Scientist: The target is the acetyltransferase YpeA: MKIRPFETRDTDEVIMLWEACALTRPWNNPALDIQRKSALDDDLFLVGEKDGMIAGTVMAGYEGHRGWINYLAVAPSARHCGLGKQLMINVEARLLELGCPKINLQIRHGNDAVIAFYEAIGFSTDACVSMGKRLIPDA

The starting binder is a nanobody: DVQLQESGGGLVQAGGSLRLSCAASGSIDSFDSMGWWRQAPGKEREFVARIYDDGRIKLADSVKGRFTISIDSAENTLALQMNRLKPEDTAVYYCFAVRNSLYWGQGTQVTVSS

Computed backbone of the complex, before any changes:
């Protein structure tokens, strides 16, 4: 499995993958999310490639205090290959380079499978509440 | 299950050169990237250079123009060519590899005298 930065030619495949993984929602436009992230040019949006096809993604950020993970996706056909862990380790190496001391993420309530995945690679639940405020509606 | 072994460290005068090597126990082509970090006495470990499996290279600003990173697939080694060395380059240099984990070597001492 080859890990590399996202490229504009990957856009349609990545959106299709996110839809197949149920990561898209009516209130978020994935094409706009890709456009916004690409504009940052920060080497923290990675794809996993198998046989020339996109089999996984991870979108990370570093705001100077914490690293953040969004859009971790692995194609159902590639789930037995350890691609999710490989994507996360590649992002961790990049975040370490930036001096990032800790990585945070959000998991939808009741998603025990995703919680178990992150626990297996060294994450633990923080005792805090997650809050959000919409600034720009996508739809 | 991955072992990384550095060699080539030593004492050199300012302005001199050293070449570090890192041997891997498995195929070096199996890693997503490899590189070098260094740690000076009393300081945190810092990034020096990385080479990716597609040939892209990333260098710390402090070593650009002086250090070159390369992979020799035939010898199964990673190399760091260090030119125009300065006393502030004095550190333990660690080989580093990325795949299903972060892998670190034991380190090799580089000392640059004025």
């Amino acid at each position: 499995m080859k890990i590399r930065p996202f490229e504009t030619r990957d856009t349609d495949e990545v959106i299709m993958l996110w839809e197949a993984c149920a990561l898209t929602r009516p209130w978020n436009n994935p094409a706009l999310d890709i456009q916004r992230k690409s504009a940052l040019d920060d080497d923290l949006f990675l794809v996993g490639e198998k046989d020339g096809m996109i089999a996984g993604t991870v979108m990370a950020g570093y705001e100077g205090h914490r690293g953040w993970i969004n859009y971790l996706a692995v194609a159902p056909s590639a789930r037995h290959c350890g691609l999710g862990k490989q994507l996360m380790i590649n992002v961790e190496a990049r975040l370490l380079e930036l001096g990032c001391p800790k990585i945070n993420l959000q998991i939808r309530h009741g998603n025990d499978a995703v919680i178990a995945f992150y626990e297996a690679i060294g994450f633990s639940t923080d005792a805090c509440v997650s809050m959000g405020k919409r600034l720009i509606p996508d739809a | 299950d991955v072992q990384l072994q550095e060699s080539g460290g030593g004492l050199v005068q300012a302005g001199g050169s050293l070449r570090l090597s890192c041997a891997a126990s498995g195929s070096i082509d199996s890693f997503d990237s490899m590189g070098w970090w260094r740690q000076a006495p009393g300081k945190e470990r810092e990034f020096v250079a990385r080479i990716y499996d597609d040939g892209r290279i990333k260098l710390a600003d402090s070593v650009k123009g002086r250090f070159t990173i390369s992979i020799d697939s035939a010898e199964n080694t990673l190399a760091l060519q260090m030119n125009r060395l300065k006393p502030e380059d004095t550190a333990v240099y660690y080989c580093f590899a990325v795949r299903n984990s972060l892998y670190w070597g034991q380190g090799t001492q580089v000392t640059v005298s004025s």

Where do they meet?

Colleague: Mainly along a target helix running from K85 to L98, with nonpolar I89, A93 and L96 among polar Q86, N90, R94 and E97. The target's N-terminal strand and its loop residues E7 and D43 lie alongside. The binder uses all three CDR loops, plus framework residues W37 and F47. Numbering is sequential along each chain, with no antibody scheme. Every structure and binding effect here is computed, not measured.

Scientist: With the starting design as the reference, what does D53S in CDR2 do?

Colleague: Predicted binding is weaker. The aspartate only grazes target K2, whereas serine rests against it, and binder D32 and Y52 gain hydrogen bonds to the target's I3 backbone and D43, respectively. But binder K58 loses its salt bridge to target E97, and binder R50 leaves target A93. Those losses may outweigh the gains.

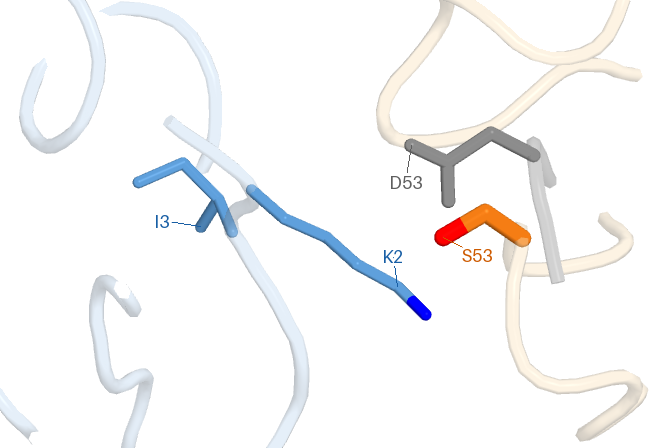
D53S near target K2 and I3, with the old side chain gray, the new one orange and target residues blue. Here and below, any dashes link polar atoms that lie close in one sampled model; the discussion ignores those that don't recur across predictions.

Scientist: What about R56K in CDR2 with V98P and N100Q in CDR3?

Colleague: Predicted binding is much weaker, and no reliable pose emerges. In the reference, R56 lies against target P5, V98 covers target I89, N90 and A93, and N100 is peripheral. Proline could distort the loop, but this step cannot separate the substitutions.

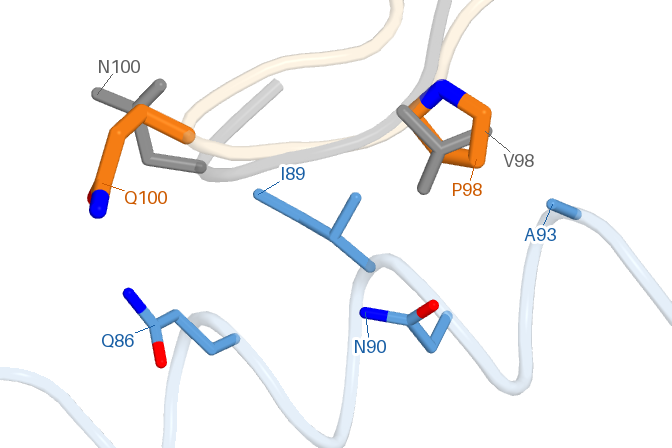
V98P and N100Q beside target Q86, I89, N90 and A93.

Scientist: And M34S, in CDR1?

Colleague: It greatly weakens predicted binding and leaves the pose uncertain. M34 has no consistent contact with the target, so contacts don't explain this. That position usually points into a nanobody's core, where a small polar serine might undermine the loop's support.

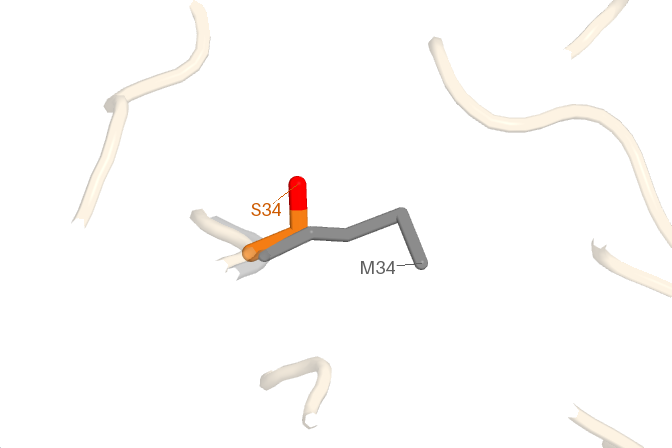
M34S, with no target residue near enough to draw.

Scientist: How does L102S in CDR3 fare?

Colleague: Binding is predicted to be far weaker. Leucine sits on target I89 and A93, while the serine variant cannot be placed reliably. A short hydroxyl side chain is probably poor cover for that nonpolar patch.

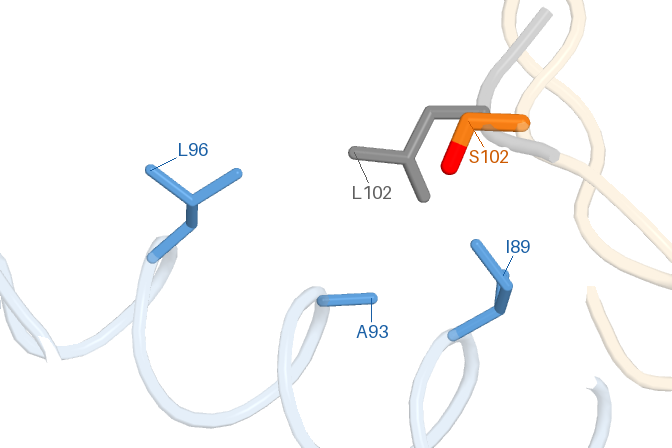
L102S with target I89, A93 and L96.

Scientist: What happens with S101T, next door?

Colleague: Much weaker predicted binding, with no dependable pose. S101 only brushes target K85 and I89, so the contacts offer little reason why an added methyl group should cost so much.

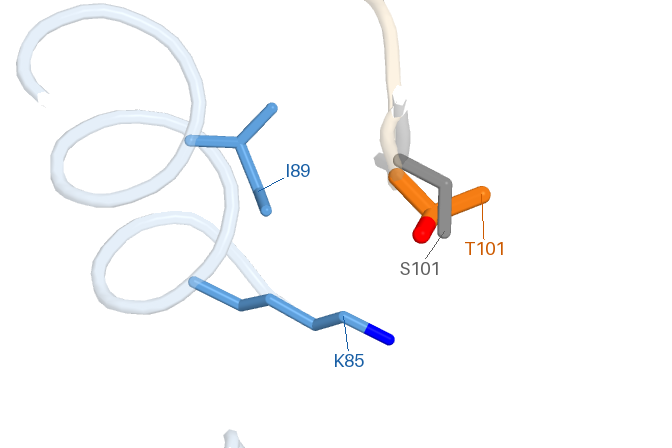
S101T near target K85 and I89.

Scientist: And D32E, in CDR1?

Colleague: Predicted binding weakens sharply. The aspartate hydrogen-bonds to target Q86 and N90, and the glutamate variant has no trustworthy pose. Since the charge is unchanged, reach may be the issue: an extra methylene could carry the carboxylate past its partners.

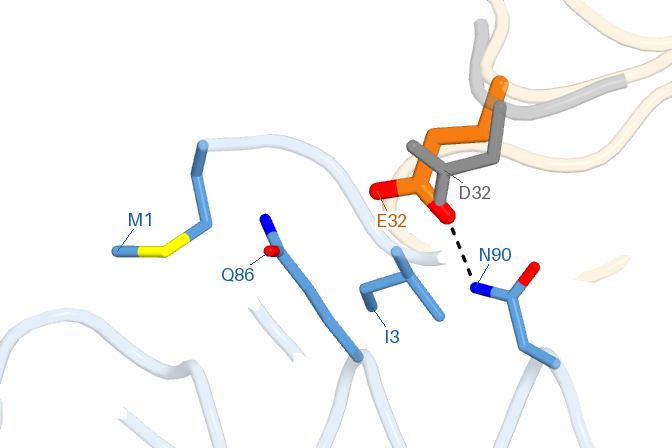
D32E among target M1, I3, Q86 and N90.

Scientist: Suppose CDR3 takes V98S, R99F and S101F together.

Colleague: The prediction is far weaker binding, with the placement in doubt. Serine removes valine's nonpolar contact with the target helix, and bulky rings replace two residues that hardly reach it. Any of these could be responsible.

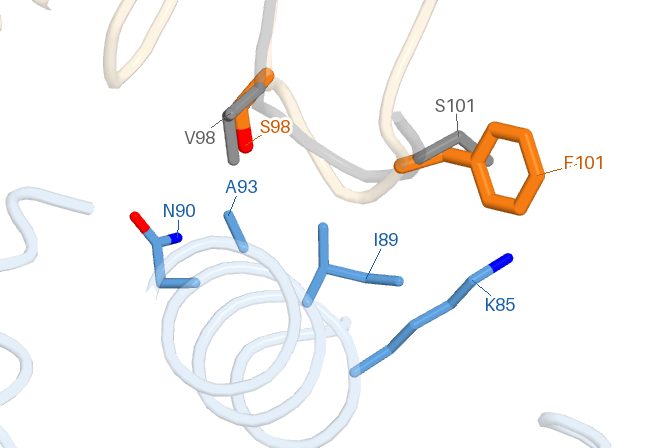
V98S and S101F, overlaid on the reference pose, with target K85, I89, N90 and A93.

Scientist: What about D32V in CDR1 with V98T and L102P in CDR3?

Colleague: Expected binding is much weaker, and the pose is unresolved. Valine cannot make D32's side-chain hydrogen bonds, threonine brings a hydroxyl to where V98 meets target I89 and A93, and proline replaces leucine's packing with a backbone constraint. Their separate costs are unknown.

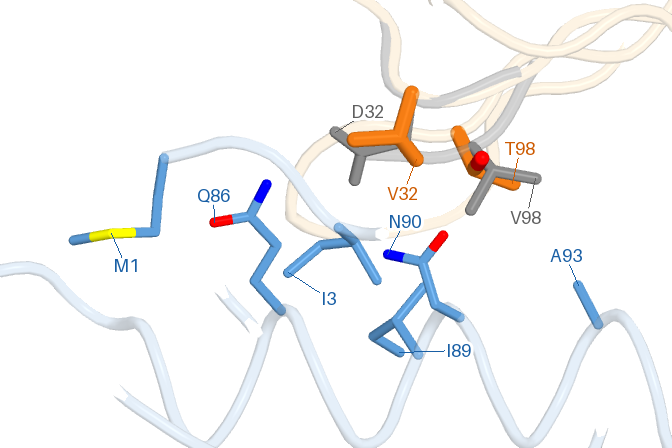
V98T and D32V, overlaid on the reference pose, near target I3, Q86, I89, N90 and A93.

Scientist: And D53T in CDR2 with R99K and L102V in CDR3?

Colleague: This step makes predicted binding far weaker, without a settled pose. D53 and R99 make only glancing contacts. Valine may be too short to cover target I89 and A93 as leucine does, though nothing isolates that effect.

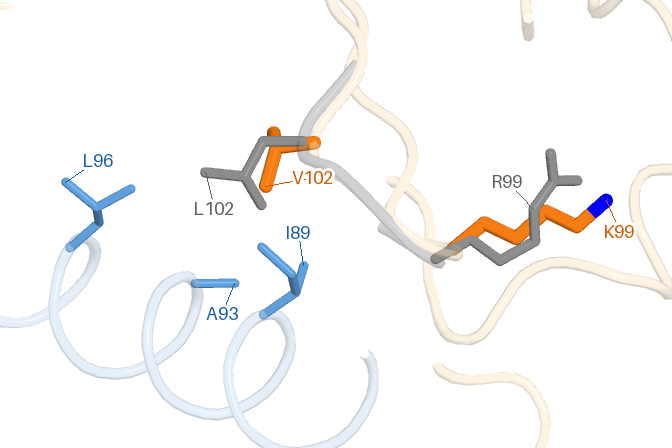
L102V and R99K, overlaid on the reference pose, with target I89, A93 and L96.

Scientist: How about Y52W and R56L in CDR2, plus N100Q in CDR3?

Colleague: Together they give much weaker predicted binding. In the reference, Y52 leans on target R94, R56 leans on target P5, and N100 skims the helix. A larger ring or a lost charge might not suit this polar region, but there is no credible new pose to inspect.

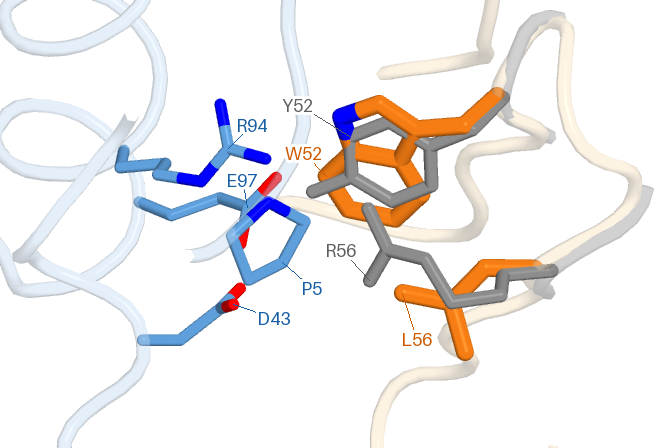
R56L and Y52W, overlaid on the reference pose, with target P5, D43, R94 and E97.

Scientist: What does Y52Q do?

Colleague: Predicted binding is stronger, and this becomes the reference. Where tyrosine presses against target R94, glutamine hydrogen-bonds to it. Binder R50 gains a salt bridge to target D43 and contact with E97, while binder R56 trades its closeness to the target's like-charged R94 for a salt bridge to E7. Binder R50 and V98 both lose target A93. The slimmer, flexible amide plausibly lets neighbouring charges find better partners.

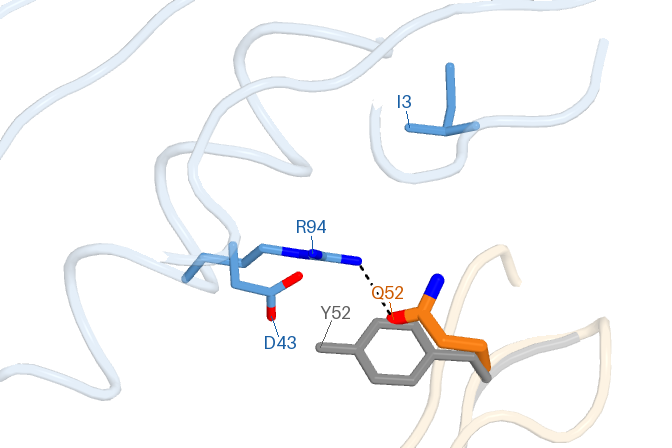
Y52Q with target I3, D43 and R94.

Scientist: On that reference, what about L102M in CDR3?

Colleague: It strengthens predicted binding and is carried forward with Y52Q. Leucine by now rests only on target I89, whereas methionine lies across target E92, A93 and L96. A longer, flexible nonpolar chain seems to fit this stretch, consistent with the setbacks in variants carrying serine, proline or valine.

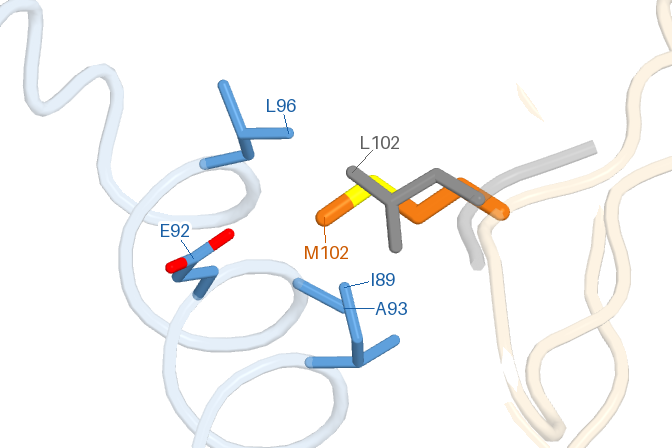
L102M against target I89, E92, A93 and L96.

Scientist: And D32L in CDR1 with V98S and N100H in CDR3?

Colleague: Binding comes out far weaker in the prediction, with no reliable arrangement. Leucine cannot reproduce D32's hydrogen bonds to target Q86 and N90, and serine offers less surface than valine to target I89 and N90. N100 has little contact to lose, but no single substitution can be blamed.

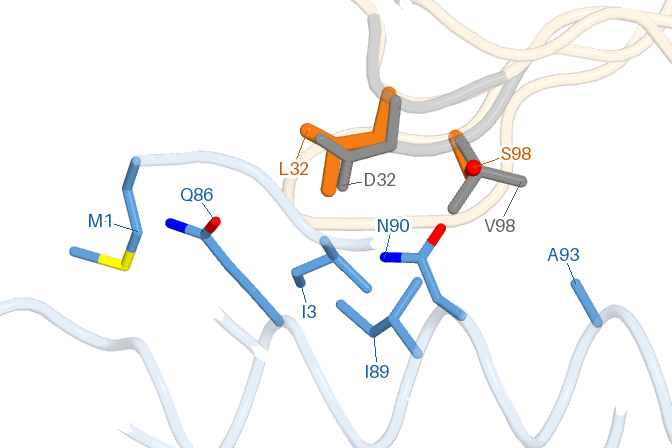
D32L and V98S near target I3, Q86, I89, N90 and A93.

Scientist: What comes of K58Y in CDR2?

Colleague: Much weaker predicted binding. Lysine's salt bridge to target E97 disappears, and tyrosine merely brushes target P5 and D43. Binder R50 also loses its bridge to target D43, which suggests that these charge pairs depend on one another.

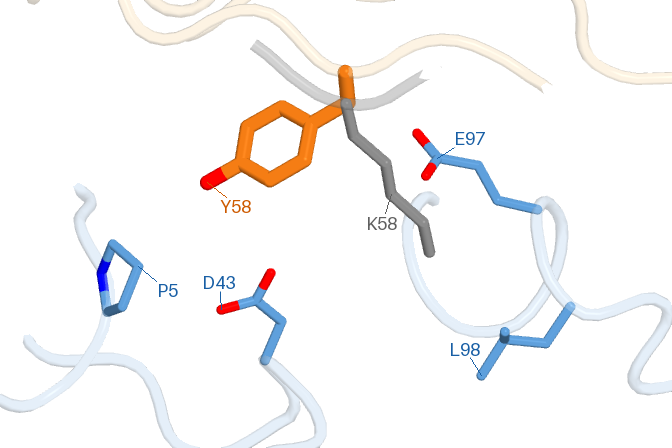
K58Y with target P5, D43, E97 and L98.

Scientist: And S101G in CDR3?

Colleague: Predicted binding is essentially unchanged, so the reference keeps serine. Either residue just grazes target I89, and a new contact between binder D54 and target K2 brings no clear benefit. The hydroxyl looks dispensable, although the threonine result suggests added bulk is less welcome.

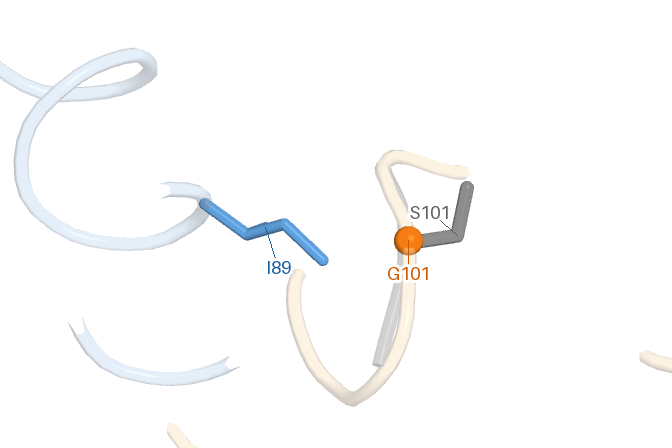
S101G beside target I89.

Scientist: What about D53S in CDR2 with F96V and R99L in CDR3?

Colleague: The combination gives stronger predicted binding, and all three enter the reference. Their own contacts explain little: positions 53 and 99 stay marginal, and valine gives up phenylalanine's contact with target A93. Elsewhere, the backbones of binder D29 and F31 gain hydrogen bonds to target K2, and binder D32 gains one to the target's I3 backbone. These may outweigh binder V98 leaving target I89 and binder M102 leaving target E92. D53S alone weakens predicted binding in the starting design, so credit stays with the set in this background.

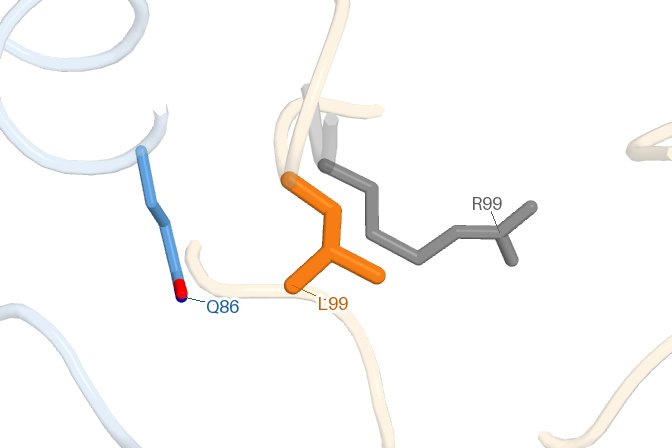
R99L near target Q86.

Scientist: How does R50L in CDR2 compare?

Colleague: Predicted binding becomes far weaker. Arginine forms salt bridges with target D43 and E97, despite lying against the target's positive R94, whereas leucine scarcely reaches E97. CDR1's hydrogen bonds to target K2 and I3 vanish too. Binder K58 picks up a bridge to target D43 and binder V98 regains target I89, apparently too little to compensate.

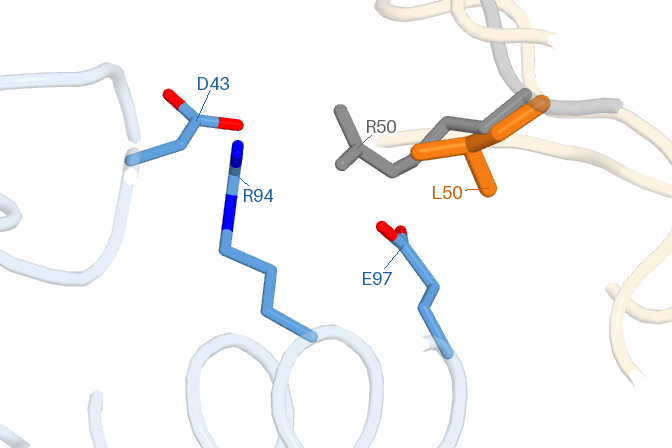
R50L with target D43, R94 and E97.

Scientist: And R50K and S53A in CDR2 with S101P in CDR3?

Colleague: Much weaker binding is predicted, and the pose is uncertain. Lysine keeps the charge but may not span target D43 and E97 as arginine's broad guanidinium does. Both serines have only faint contacts, yet proline could reshape CDR3, so the cause remains open.

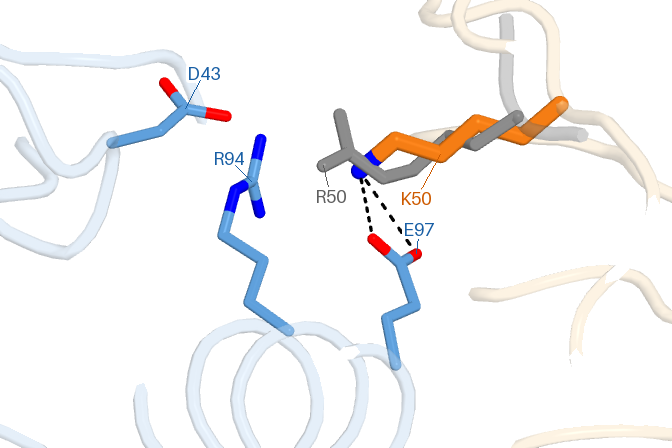
R50K with target D43, R94 and E97.

Scientist: Which design is best overall?

Colleague: The one carrying Y52Q, D53S, F96V, R99L and L102M, with a confidently modelled interface and far stronger predicted binding than the start: DVQLQESGGGLVQAGGSLRLSCAASGSIDSFDSMGWWRQAPGKEREFVARIQSDGRIKLADSVKGRFTISIDSAENTLALQMNRLKPEDTAVYYCVAVLNSMYWGQGTQVTVSS

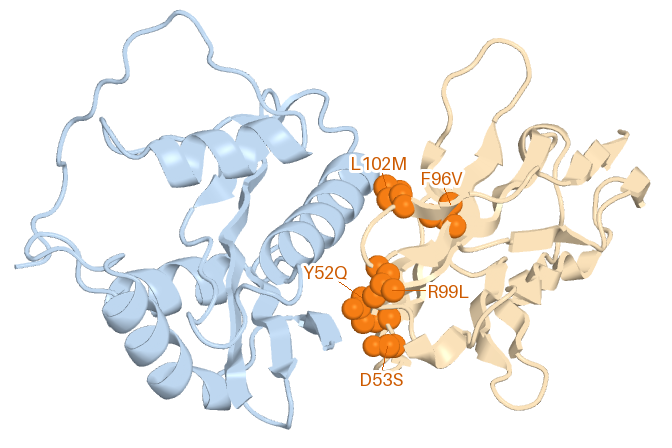
The final complex, with the target pale blue, the binder pale orange and side chains that differ from the start as orange spheres.

Scientist: So what does this target want from a binder?

Colleague: The predictions favor a charged, polar CDR2: arginine at 50 for target D43 and E97, lysine at 58 for target E97, and glutamine at 52 for target R94. Binder R56 pairs with target E7, though it is never varied alone. In CDR1 they favor a short aspartate at 32, hydrogen-bonding to the target's Q86, N90 and I3 backbone, while nearby binder backbone holds target K2.

Along the helix they favor nonpolar cover: methionine at 102 over target A93 and L96, and probably valine at 98, changed only in combinations, against target N90. Binder W37 and F47 sit on the helix's end, with no alternatives tested.

The predictions argue against removing the positive charge at binder 50 or 58, lengthening D32, putting serine at 34 or 102, or enlarging S101. Proline in CDR3 also looks risky, though it appears only alongside other substitutions.